A surface crowded with charged side chains poses a chemical problem for a binder. Water already solvates those groups well, so any partner that displaces it must repay the cost with salt bridges, hydrogen bonds or buried nonpolar surface. Our example is a largely acidic site, made of helices and loops, on a HEAT repeat domain-containing protein from a Planctomycetota bacterium. The sequence may represent only one domain of that protein.

Target sequence: MTLGSLVSELVDERSLDALERLTGSRNEEVLEALIEAAGRILADDRSEEVDDDIVERIRDHLVDSRAVGPLTDALSGSPPEAIEFALGCLSEIGDLDAVPPMIAILEGRDPQLREAAAEHLALLTKYDFGQDAKRWREWQQRRIRGLAEQAEEDREDEARLLNLKLRGQNEDADRREGPYR

The binder is a 73-residue minibinder that meets the target with two helices.

Starting sequence: SKAEAKEEIRELKKRAHDILRERVREFLRKLEEARAKGNPELEKLLIERFEKYRPQFREEKKEEVKKVREEHQ

All the complexes here are computer models, and every binding outcome is a prediction drawn from them rather than a measurement. In each round, a script introduces mutations into the template, meaning the best design so far, and the variant is compared with that template. Mutations always refer to the binder.

Round 1 combines R21K and A36E, both in helix 1, and predicted binding is weaker. Binder R21 forms a salt bridge with target E115, and lysine keeps it. Position 36 makes no lasting contact with the target as either alanine or glutamate. The contacts therefore do not explain the loss, and we cannot assign it to either mutation. The starting design remains the template.

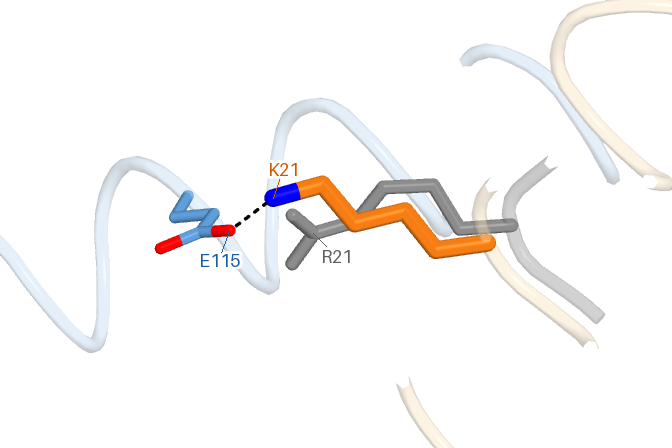
R21K beside target E115, with the old side chain in gray, the new one in orange and target residues in blue. Only one of the repeated predictions is pictured each time, with dashes for its possible hydrogen bonds; only those that persist from model to model count as bonds in the text.

Round 2 tests R21L alone, which leaves predicted binding about the same. Leucine gives up the salt bridge with target E115 and rests against target E119 instead. The new contact may compensate, or the salt bridge may be worth little, as is common for ion pairs exposed to water. The template keeps R21.

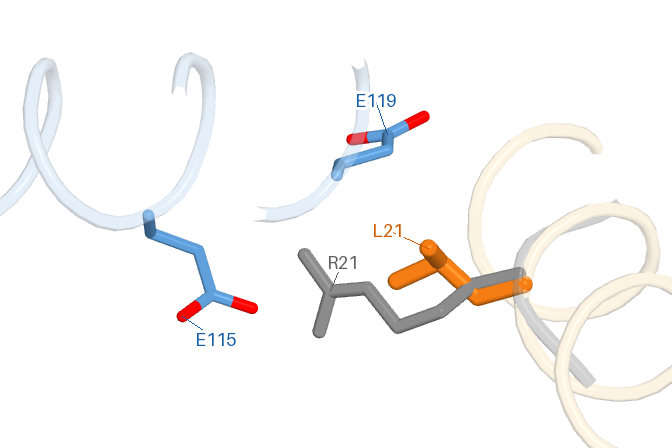
R21L with target E115 and E119.

Round 3 pairs R69Y with E71K in helix 2, a combination predicted to stabilize the complex. Binder R69 lies against target E48 and E49, hydrogen-bonds to the backbone of S47 and E48, and forms a salt bridge with D52. Tyrosine also lies against E48 and E49, but engages D52 through a hydrogen bond. Its ring offers a broad, rigid surface with a polar tip, which plausibly suits this junction of loop and helix.

Position 71 stays off the target before and after, while binder R58 gains a salt bridge with target D60. Although the tyrosine is the more visible change, E71K also makes the binder more positive near an acidic surface, so neither earns sole credit. Both enter the template.

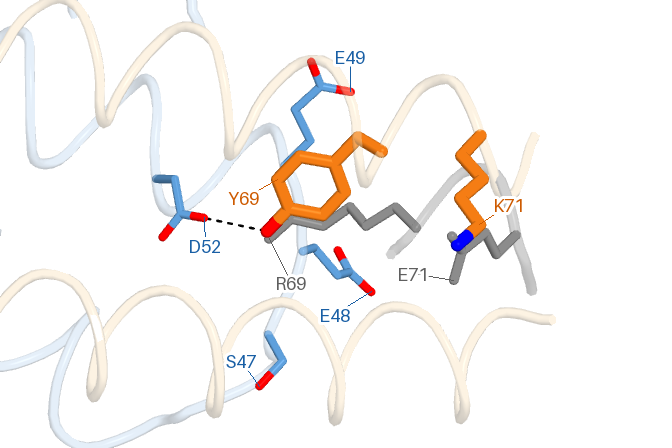
R69Y and E71K, shown with target S47, E48, E49 and D52.

In round 4, L28A and K66E together are predicted to destabilize the complex severely. In the template, L28 of helix 1 sits against target K126 and D128, and K66 of helix 2 only grazes target E49. The variant cannot be placed reliably on the target, so we have no new contacts to read. Alanine removes much of the leucine's nonpolar surface, and glutamate puts a negative charge near another. Either could do harm, and both are discarded.

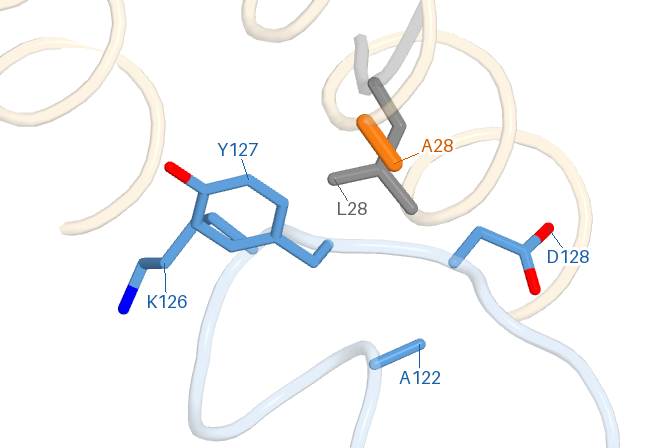
L28A near target A122, K126, Y127 and D128.

Round 5 makes the single mutation L28R, and predicted binding is much weaker. Again the model finds no dependable arrangement of the two proteins. Arginine might seem a natural partner for target D128, but the leucine it replaces also touches target K126. A long, positive side chain probably fits poorly there and may repel that lysine. L28 stays.

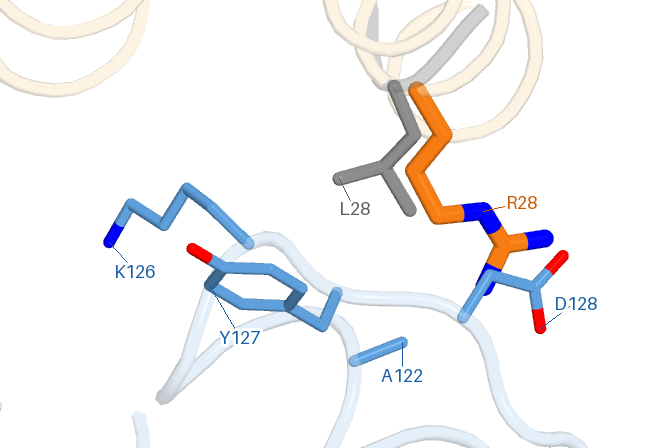
L28R near target A122, K126, Y127 and D128.

Round 6 introduces K13M in helix 1, which is predicted to weaken binding sharply. Binder K13 forms a salt bridge with target D52, and the methionine variant has no well-defined binding mode. Since methionine is roughly the size of lysine but neutral, the lost charge is the likely cause. Compare round 2, where giving up a salt bridge makes little difference: ion pairs need to be judged individually. The template retains K13.

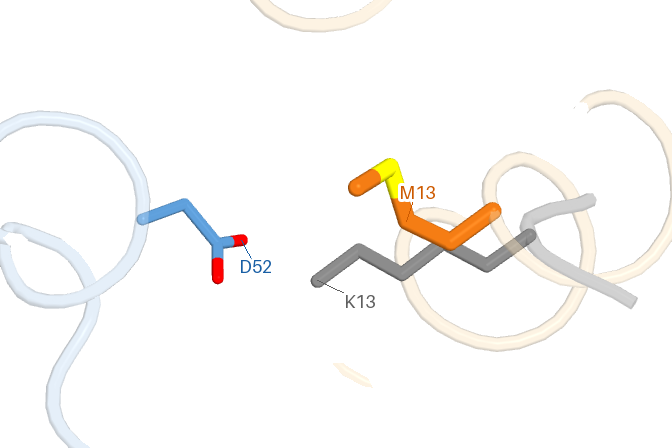
K13M beside target D52.

With L20F in round 7, predicted binding is stronger. Leucine at this helix 1 position makes no consistent contact with the target, whereas phenylalanine reaches target L123. Binder V24 and F50 already touch that leucine, so the ring probably extends a small hydrophobic cluster and shields more of it from water. Elsewhere, binder R21 settles against target E119, and binder R58 loses a salt bridge with target E56. F20 is carried forward.

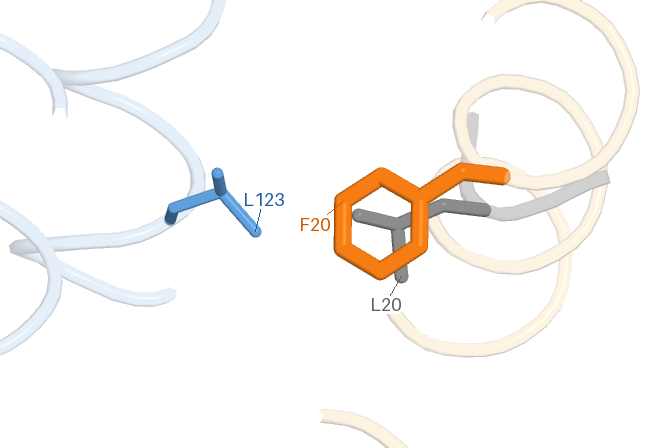
L20F beside target L123.

Round 8 brings R35D, also in helix 1, and is predicted to destabilize the complex greatly. Binder R35 hydrogen-bonds to the backbone of target K126 and lies along Y127. Aspartate keeps neither contact, being much shorter and unable to donate a hydrogen bond to a backbone carbonyl. Meanwhile, binder R54 moves away from the like charge of target K126 and touches E92, which evidently does not make up the loss. R35 appears to secure the binder to this loop, and it remains in the template.

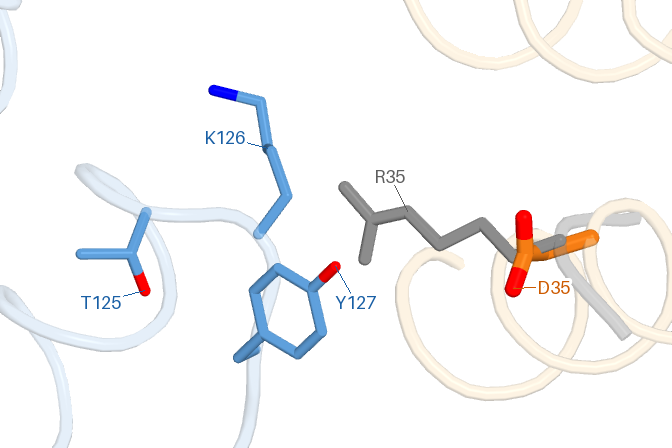
R35D with target T125, K126 and Y127.

Round 9 combines R21M in helix 1 with R54P in helix 2, and predicted binding is far weaker. In the template, R21 contacts target E115 and E119, while R54 sits close to the positive charge of target K126. The variant yields no trustworthy model of the complex. Proline is the stronger suspect, because it lacks the backbone NH that a helix needs and because position 21 tolerates leucine in round 2. Neither mutation is tested alone, however, and neither is kept.

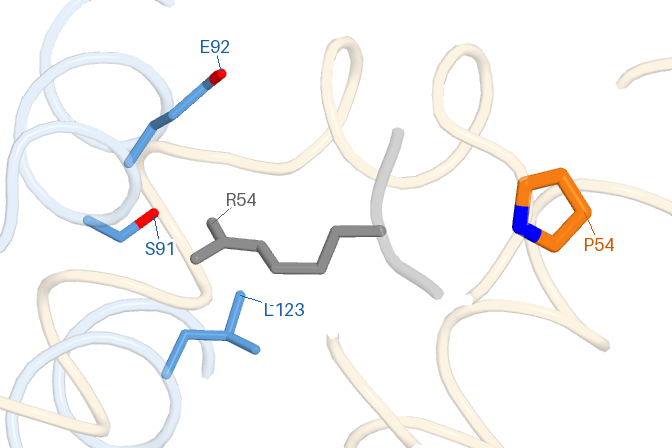
R54P near target S91, E92 and L123, with the variant superimposed on the earlier design's pose.

In round 10, I47V in helix 2 has no appreciable effect on predicted binding. Both isoleucine and valine merely brush target K126, so removing one carbon probably costs little. Binder K6 picks up a hydrogen bond to the backbone of target D45, without an overall benefit. The template keeps I47.

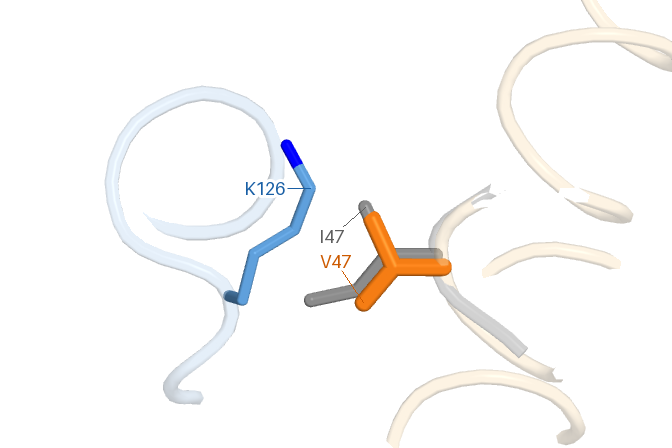
I47V beside target K126.

Round 11 tries F20N, which is predicted to weaken binding greatly. Asparagine loses the contact that phenylalanine makes with target L123, and the salt bridge between binder R10 and target D45 disappears too. A small polar amide is a poor substitute for a ring in a hydrophobic cluster. Together with round 7, this suggests that position 20 needs both reach and nonpolar character. F20 stays.

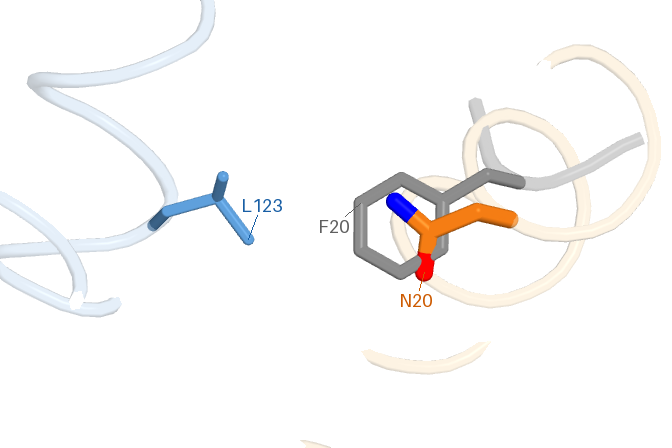
F20N beside target L123.

Round 12 makes K2R at the start of helix 1, and predicted binding is essentially unchanged. Lysine makes only glancing contact with target E48, and arginine makes none that persists. Exchanging one positive residue for another at the rim of the interface seems to matter little, so the template is left as it is.

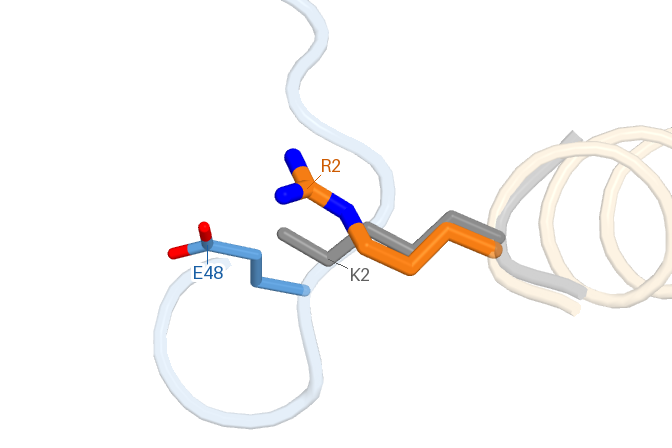
K2R near target E48.

Round 13 introduces V24L in helix 1, and the mutation is predicted to strengthen binding. Valine already touches target L123, and leucine keeps the same partner. Its extra carbon may fill the space beside binder F20 more completely, and leucine also favors a helix more than the β-branched valine does. In addition, binder H17 now touches target E119, and binder K6 hydrogen-bonds to the backbone of target D45, hinting that the whole helix seats better. L24 joins the template.

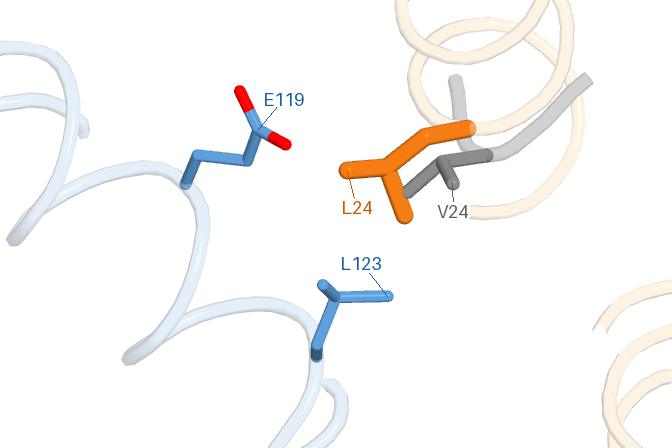
V24L with target E119 and L123.

For L28Y in round 14, predicted binding is much weaker. Tyrosine retains the leucine's contacts with target K126 and D128, also touches A122 and Y127, and hydrogen-bonds to the backbone of A122 and L123. Binder R54 and K62 gain contacts with target L123 and E56, respectively, while binder R21 loses touch with target E119.

These added contacts do not explain the outcome. Perhaps the ring fits only by shifting the binder, or its hydroxyl gains less than it costs to remove from water. With arginine and the alanine-containing variant also faring badly, this position seems to prefer a medium-sized nonpolar side chain. The template keeps L28.

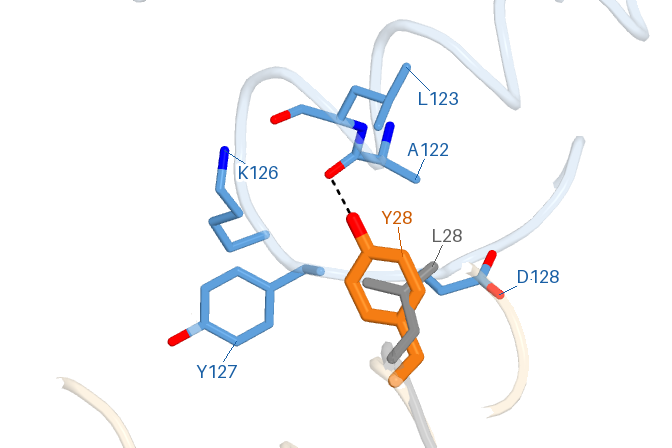
L28Y among target A122, L123, K126, Y127 and D128.

Round 15 tests F27V in helix 1, and the predicted stability of the complex hardly changes. Phenylalanine lies against target K126, a contact that valine does not maintain, while neighboring binder L28 gains a contact with target Y127. That adjustment may compensate, or the ring may add little because binder L28 and L31 also cover the lysine. With no clear gain, F27 is retained.

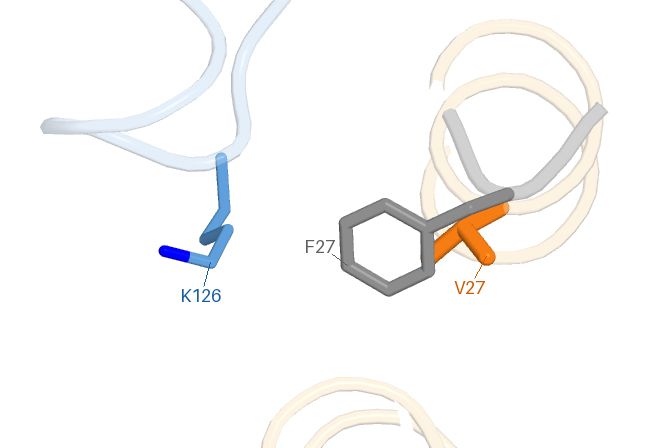
F27V beside target K126.

In round 16, Y69L is predicted to destabilize the complex. In the current template, Y69 lies against target S47, E48 and E49, with hydrogen bonds to the backbone of E48 and E49 and to D52. Leucine touches only E49 and loses all those hydrogen bonds. Nonpolar bulk alone therefore seems insufficient here. This supports a real role for the tyrosine, though it does not reveal what E71K contributes in round 3. Y69 stays.

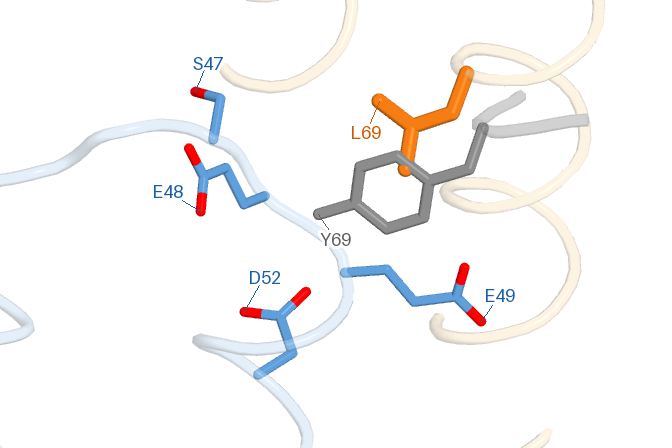
Y69L with target S47, E48, E49 and D52.

The best design overall is the template from round 13, carrying L20F, V24L, R69Y and E71K. Its predicted binding is much stronger than that of the starting design, and its interface is modeled with confidence.

Final sequence: SKAEAKEEIRELKKRAHDIFRERLREFLRKLEEARAKGNPELEKLLIERFEKYRPQFREEKKEEVKKVYEKHQ

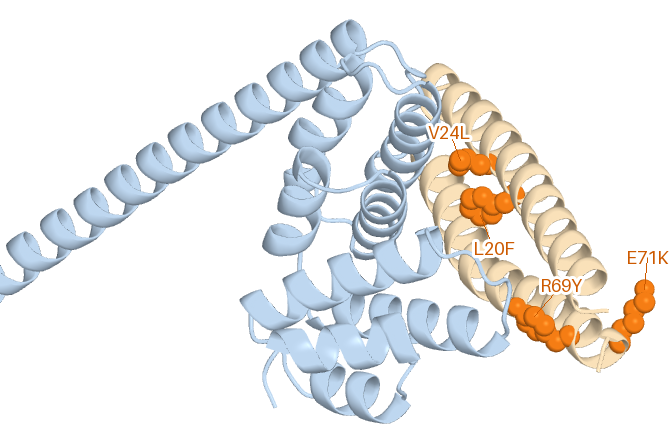
The whole final complex, with the target in pale blue, the binder in pale orange and side chains that differ from the start as orange spheres.

What does this target want from a binder? The predictions favor a hydrophobic cluster over target L123, with a large aromatic residue at binder position 20 and leucine at 24, alongside F50. At the adjoining K126 to D128 loop, they favor leucine at 28 and a long hydrogen-bond donor, arginine, at 35. Around target D52, they favor a positive side chain at 13 and tyrosine at 69, which combines a broad contact surface with hydrogen bonding. Binder positions 2, 21, 27 and 47 each tolerate at least one substitution.

The predictions argue against a small polar residue at 20, a charged or bulky one at 28, an acid at 35, a neutral replacement at 13 and a purely aliphatic side chain at 69. Shrinking residue 28 and placing proline within helix 2 also look risky, although each is seen only alongside another mutation. On this charged surface, the favored design covers the nonpolar patch closely and supports it on either side with well-placed polar groups.